Q: The target is ribonuclease HII from Bacillota: MRRGMLTEDQKQAEGTVTDRTMQGVKRMDKGEIPEMRRENELKRLEEMYVFENEAFGQGYEIVAGMDEAGRGPLAGPVVAACVALPKYCFIEGINDSKKLSAAKREKLYGVIMDRAISVGIGIVDEKTIDEINILNATKLAMKMALERACPSPQMLLIDAVELDDIDIPHKAIVRGDMLSLSIAAASIIAKVTRDRLIIEADKKYPAYGFSRHKGYGTREHIDAIKKYGICPIHRVSFTKNFTT

The starting design is a 93-residue minibinder: MSEEEIVEKFLEEFEELLKEELSEEEFKKLYFEVKRIKIGDYYGYKIIIKHRDGRALSNILLVWSKDEPSEPSFMGGEKPDAVDEVKRRLRRL

A model of the two together, with the target as the first chain:
Amino acid sequence: MRRGMLTEDQKQAEGTVTDRTMQGVKRMDKGEIPEMRRENELKRLEEMYVFENEAFGQGYEIVAGMDEAGRGPLAGPVVAACVALPKYCFIEGINDSKKLSAAKREKLYGVIMDRAISVGIGIVDEKTIDEINILNATKLAMKMALERACPSPQMLLIDAVELDDIDIPHKAIVRGDMLSLSIAAASIIAKVTRDRLIIEADKKYPAYGFSRHKGYGTREHIDAIKKYGICPIHRVSFTKNFTT
Amino acid sequence: MSEEEIVEKFLEEFEELLKEELSEEEFKKLYFEVKRIKIGDYYGYKIIIKHRDGRALSNILLVWSKDEPSEPSFMGGEKPDAVDEVKRRLRRL
């Protein structure tokens, strides 16, 4: 398959491979740097597409990635996202949400939502997390995300979690947000969705700094819990050690 | 309120929002499909906005705890977000 960005055949000289990017940037032409970055980015994205290619090769047309955000925080919901992109929808900059700045995640969220053929989001609140534990709450959020995805996925690639009781083909991929473009896209949707919810909660409960730490157990957050007690969006089961 | 009454009221409110956000020609082509669902140990309803051409354009979940039938324990989706999904899909080629 030829790359659409290249106007001529890229024919490498046979024999010695000279990689100027591997030896540091000693001399740069403006045209070379942007084109070399695009070529490297497309190669990275293609390497993140192995599981999707396998699913498409098996005849599936709607292949979704799934991931969650918010298993670790002391406050706020867990959010799962299910995202199916068109075949070969390579979005520059897509990566595991944890490797991206907030500004980059917000930009990519918009692009993913515009380009996706199917998106489902499931949100499970703090009280349910306390009642059924974080693992089961995460699985519930994932099942809700899958149920909401419209059109329904035919094949599901899931970051590290085995789902039972679902009736479509699925594959749990350890570190899937690093290995699958579709799971990476889902990680961004889940993270941005959750961050927005937490930032809104900061307006209602401003004493805890939720807009800064997103509910994670930073020193600031724990100090605020010790000083003020917990608020309604705190996970009681996660905060017992700080409220005695 | 019963689950049926809650779903009926939800549908009335959702219909009004769709009427406000869509042209009359767009709105007339839509209908609700309501399905009973189970997600893990939870039961409820999936409210699907469908087009007369057969496409499912968006949906919302209303889910009850098996121990608390008087109001939903969870909602999967919000009406304004579902309306935005409908608008996007109606207006794509």

Where do they meet?

A: Mainly along the target helix bearing Leu140, Lys143, Met144, Glu147 and Arg148, with further hydrogen bonds to the backbone of Asp114, Ile117 and Cys150. Residues numbered above 100 are the target's, and all others mentioned are the binder's. Every structure and outcome here is computed, not measured.

Q: The first candidate combines K46N, A56W and G76Q. Binder Lys46 forms a salt bridge with target Glu147, Ala56 grazes Cys150, and Gly76's backbone hydrogen-bonds to Arg148. Do these replacements strengthen binding?

A: No, predicted binding gets far weaker, and no reliable pose emerges. Losing the salt bridge may contribute, but the three effects cannot be separated.

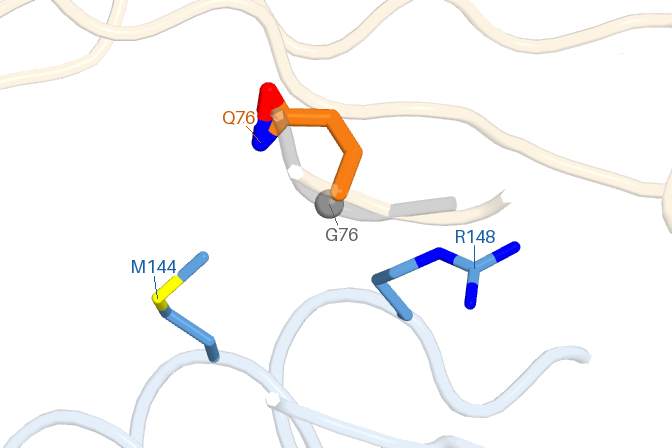
G76Q overlaid on the earlier pose near Met144 and Arg148, with the old residue gray, the new orange and target residues blue. Here and below, any dashes link polar atoms that lie close in one sampled model; the text counts only contacts that most of the models share.

Q: I'm tempted to drop K46L with R89Y, which alters that same lysine plus Arg89, a hydrogen-bond donor to the target backbone at Ile117 and Cys150. Would I miss a better binder?

A: No, drop it; expected binding declines sharply, with no dependable placement. Leucine cannot pair with Glu147, and tyrosine may not reproduce arginine's bonds.

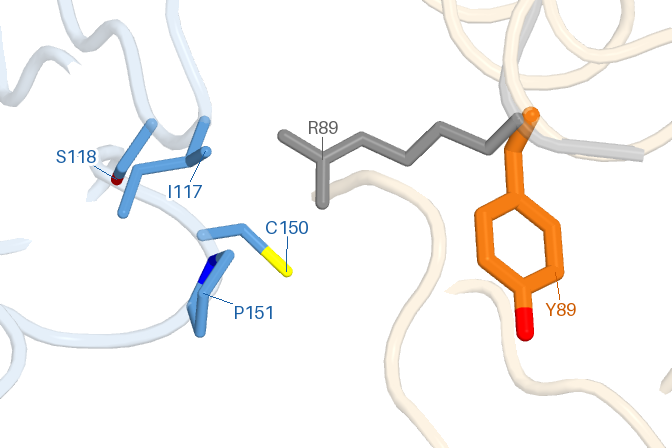
R89Y overlaid on the earlier pose near target Ile117 and Cys150.

Q: Does G76S, at the glycine bonded to target Arg148, hurt binding?

A: No, modelled binding is essentially unchanged. Serine bonds to the Ile121 backbone instead, apparently an even trade.

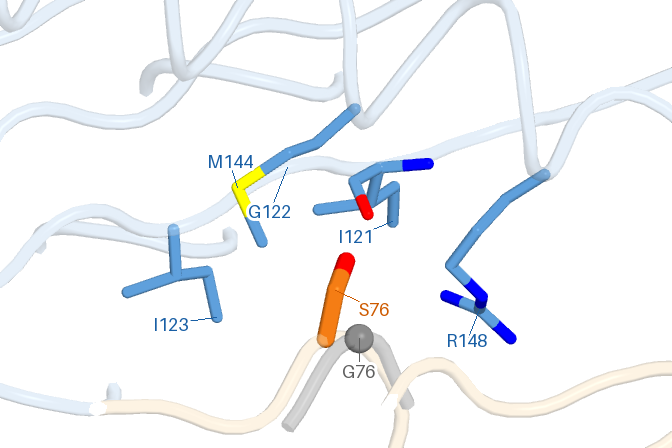
G76S with target Ile121, Met144 and Arg148.

Q: K46I and R92V replace Glu147's partner and an arginine bonded to the target's Asp114 backbone. Should this bind worse than the parent sequence, our best so far?

A: Yes, it should be far worse, and its pose is uncertain. Neither hydrocarbon side chain can hydrogen-bond, so both polar anchors are probably lost.

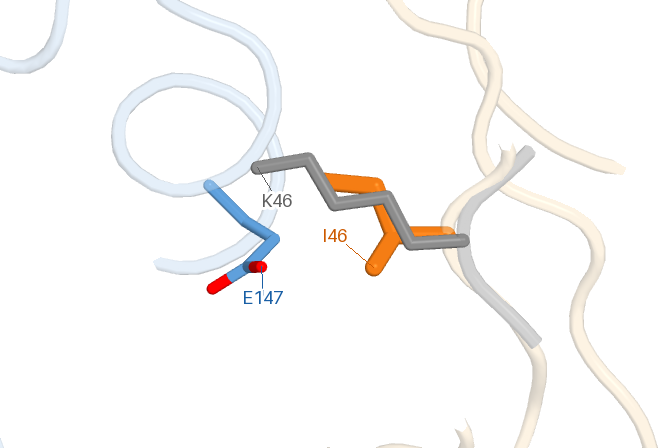
K46I overlaid on the earlier pose near target Glu147.

Q: Binder Tyr42 rests on Leu140, Leu61 lies against Met144, Glu147 and Arg148, and Arg92 bonds to Asp114. What is the impact of Y42F, L61N and R92G?

A: Predicted binding strength falls steeply, leaving no convincing complex. Polar asparagine may suit that packed position poorly, and glycine may loosen the binder's helix, but neither is tested alone.

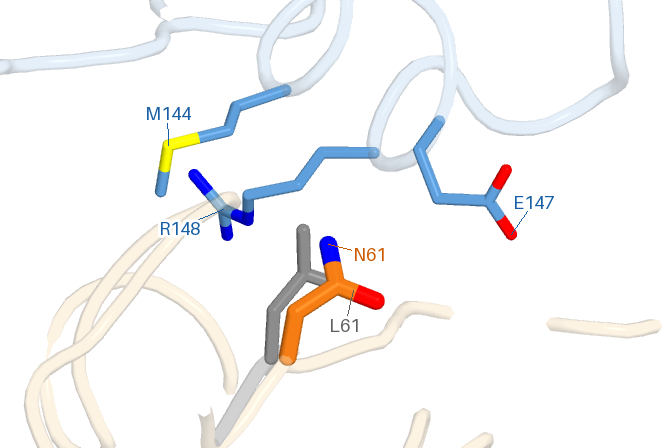
L61N overlaid on the earlier pose near target Met144, Glu147 and Arg148.

Q: Gly76 bonds to target Arg148, which Gly77 only brushes. Pick the word for G76N with G77W: stronger or weaker?

A: Neither; the prediction is about equal. Both new side chains lean on Arg148, so added contact alone seems insufficient.

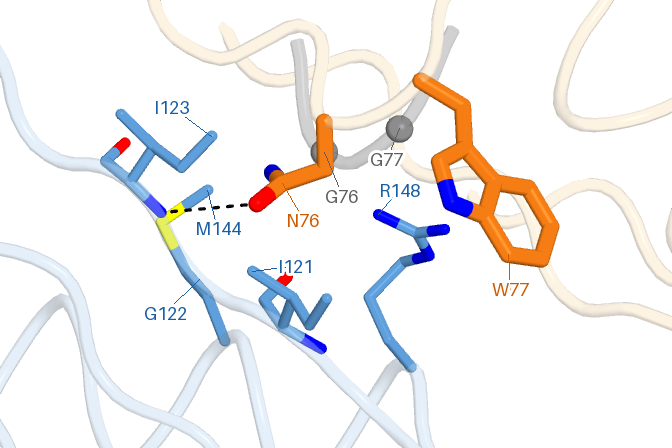
G76N and G77W with target Met144 and Arg148.

Q: G76A changes that glycine again, alongside R88K, where arginine skims target Met113. Does the pair strengthen binding?

A: Yes, computed binding strengthens, and both enter the parent sequence. Ala76 nestles against Arg148, Lys88 bonds to the Met113 and Asp114 backbone, and binder Glu85 gains a salt bridge with Arg148. A methyl may fit neatly against arginine's aliphatic stem while lysine serves backbone carbonyls, though either replacement could be responsible.

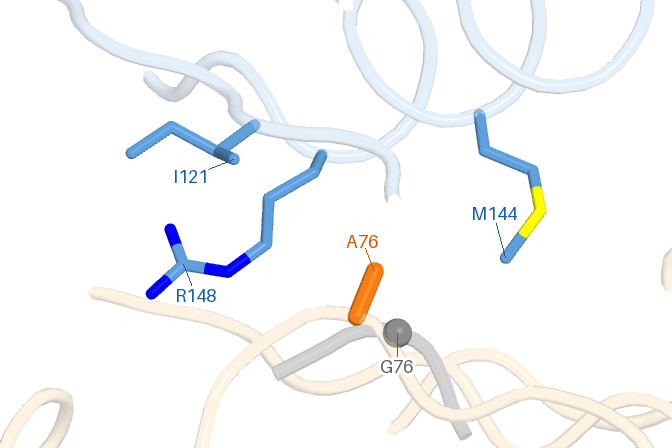
G76A with target Ile121, Met144 and Arg148.

Q: Binder Gly40 and Val63 make no lasting contact, and Met75 scarcely reaches Met144. Would skipping G40E, V63L and M75I mean missing a better binder?

A: Yes, this candidate is predicted to bind better, and all three carry forward. In a shifted pose, Glu40 lies against Leu140 and forms a salt bridge with Lys143, despite like-charged Asp164 nearby. Leu63 reaches Met144, while Ile75 has no stable contact. Charge pairing and hydrophobic packing plausibly share the credit.

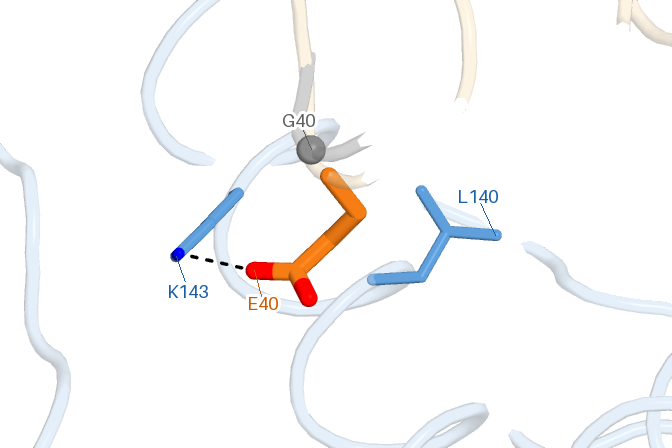
G40E with target Leu140 and Lys143.

Q: Lys88 now bonds to the target backbone at Met113. Does K88E hurt?

A: Yes, it hurts modelled binding. The pose moves, and glutamate, unable to donate that bond, sits near Asp114, where repulsion is likely.

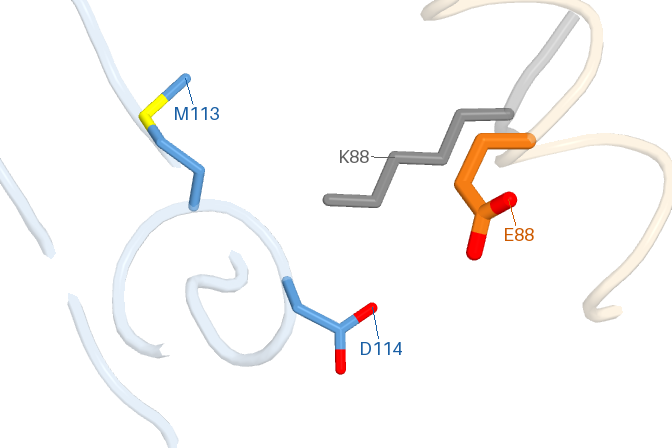
K88E with target Met113 and Asp114.

Q: Binder Lys35 has no consistent target contact. Should K35R bind worse than the parent sequence?

A: No, it should bind about the same. The pose adjusts, but arginine finds no partner either, which probably explains the tie.

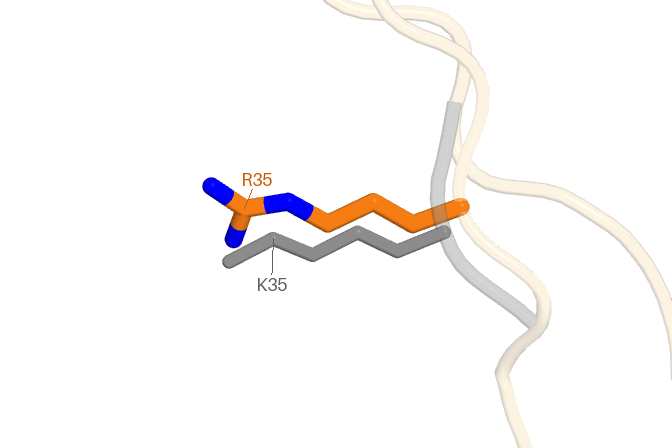
K35R, with no target residue close enough to draw.

Q: Phe74 covers target Val124, Thr128, Leu140 and Met144. How does F74L affect binding strength?

A: It is essentially unaffected in the prediction. As the pose shifts, leucine loses Val124 and Thr128 but keeps Leu140 and Met144, perhaps the more important hydrophobic contacts. Phe74 stays.

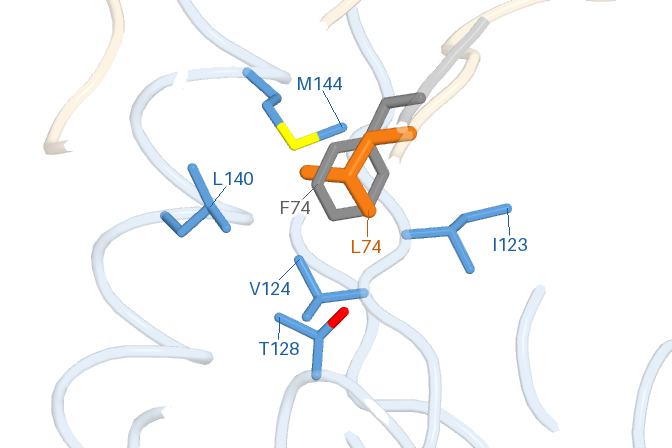
F74L with target Val124, Thr128, Leu140 and Met144.

Q: Binder Ile39 touches Leu140, Lys143, Met144 and Glu147, Glu40 pairs with Lys143, and Gly77 grazes Arg148. With I39V, E40G and G77V, stronger or weaker?

A: Much weaker, by prediction, in an altered pose. Val39 retains only Lys143, and Gly40 loses its hold, although Val77 meets Arg148. Trimming the loop at 39 and 40 is the likely cost.

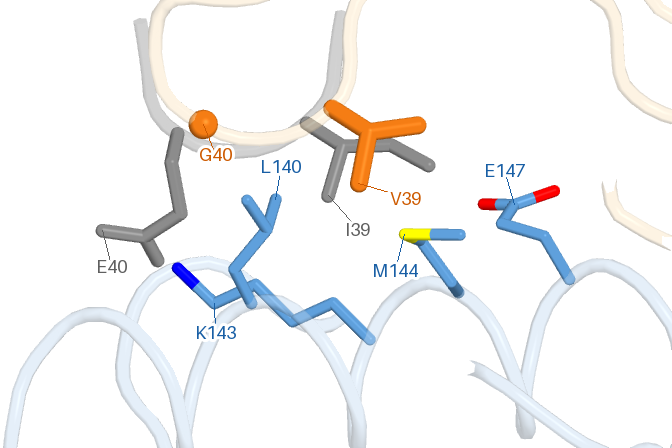
I39V and E40G with target Leu140, Lys143, Met144 and Glu147.

Q: Lys46 holds target Glu147 through both a salt bridge and a bond to its backbone. Does K46Q alone strengthen binding?

A: No, computed binding gets far weaker. Glutamine keeps the backbone bond, but the salt bridge disappears and the pose moves. This suggests the positive charge matters, consistent with the candidates carrying asparagine, leucine or isoleucine here.

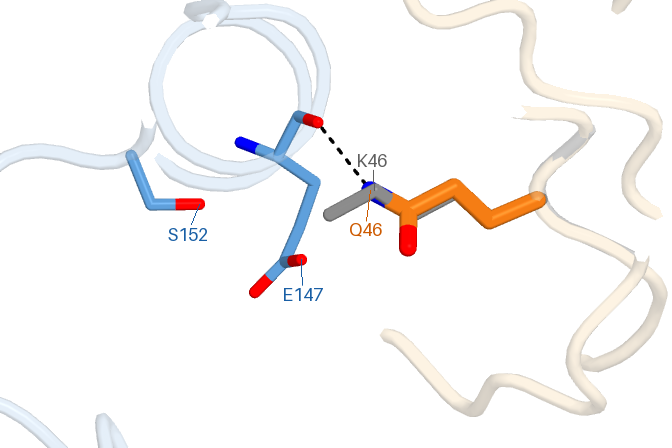
K46Q with target Glu147 and Ser152.

Q: E40W, F74L and R89Y alter Lys143's partner, the ring over Leu140 and Met144, and the donor to Ile117 and Cys150. Would dropping this candidate cost me a better binder?

A: No, expected binding declines. The binder shifts, Trp40 lies on Asn136 instead, Leu74 covers less, and Tyr89 finds no steady partner. Since F74L alone is neutral, the lost polar contacts are likelier causes.

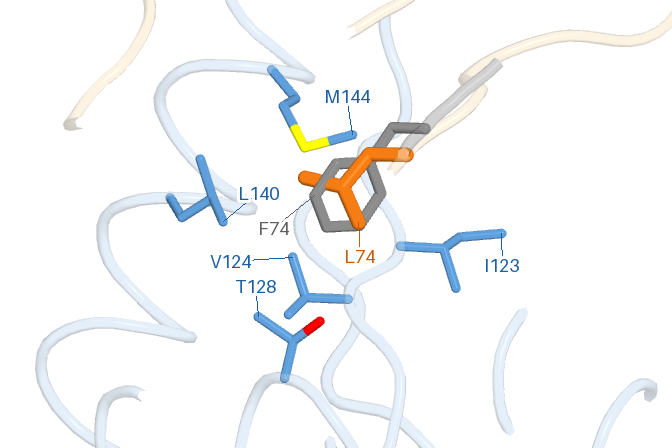
F74L in this triple replacement, with target Val124, Thr128, Leu140 and Met144.

Q: Does R89Q, at the arginine bonded to the target's Ile117 and Cys150 backbone, hurt binding?

A: No, it is predicted to help, and it joins the parent sequence. Glutamine keeps both bonds, unlike tyrosine, and may supply them with less flexibility and no charge to desolvate. The pose also shifts, but the contacts do not clearly explain the gain.

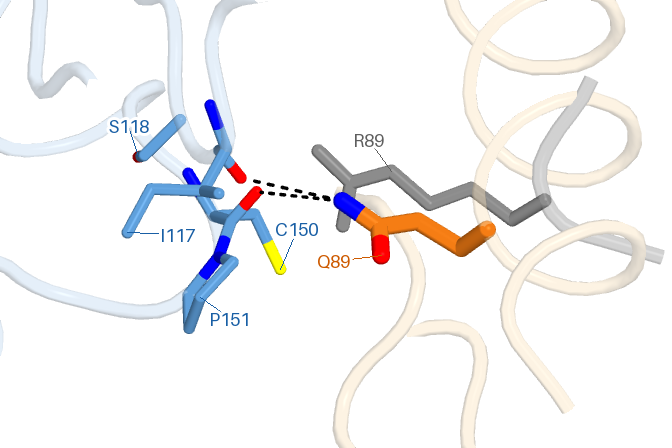
R89Q with target Ile117 and Cys150.

Q: Binder Glu68 has no regular contact, while Phe74 still spans Val124, Thr128, Leu140 and Met144. Should E68K with F74L bind worse than the parent sequence?

A: Yes, it should bind worse, although Lys68 gains a salt bridge with Glu131. Leu74 again gives up Val124 and Thr128, but that is tolerated in the previous parent sequence, so the cause is unclear.

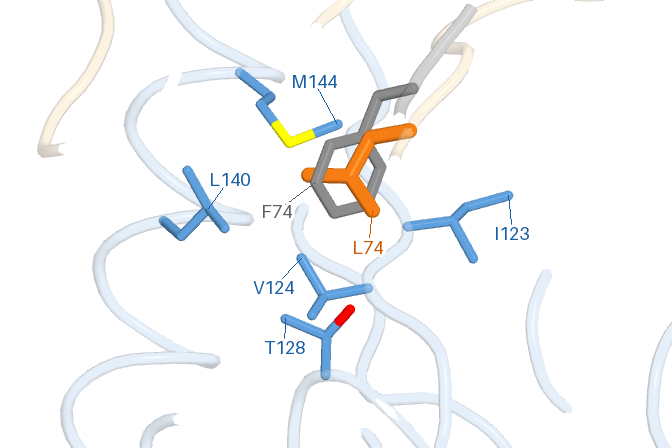
F74L in this double replacement, with target Val124, Thr128, Leu140 and Met144.

Q: Which design comes out best overall?

A: The one carrying G40E, V63L, M75I, G76A, R88K and R89Q, predicted to bind far better than the start, with a confidently modelled interface: MSEEEIVEKFLEEFEELLKEELSEEEFKKLYFEVKRIKIEDYYGYKIIIKHRDGRALSNILLLWSKDEPSEPSFIAGEKPDAVDEVKKQLRRL

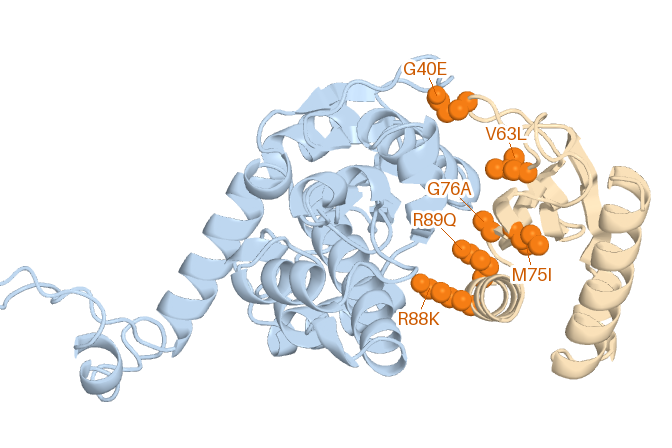
The final complex, with the target pale blue, the binder pale orange and side chains differing from the start as orange spheres.

Q: So what does this target want from a binder?

A: The predictions favor hydrophobic packing flanked by matched charges. Binder Ile39, Tyr42, Leu63 and Phe74 cover the target's Leu140 and Met144 patch, while Leu61 and a small Ala76 rest against Arg148. Lys46 opposite Glu147 is the best-supported charge pair, joined by Glu40 with Lys143 and Glu85 with Arg148. Lys88, Gln89 and Arg92 donate hydrogen bonds to the target backbone around Met113, Ala116, Ile117 and Cys150.

They disfavor a neutral residue at binder position 46 and an acid at 88. On the less certain evidence of combined replacements, also avoid trimming 39 and 40, a polar 61, tyrosine at 89 and losing the donor at 92.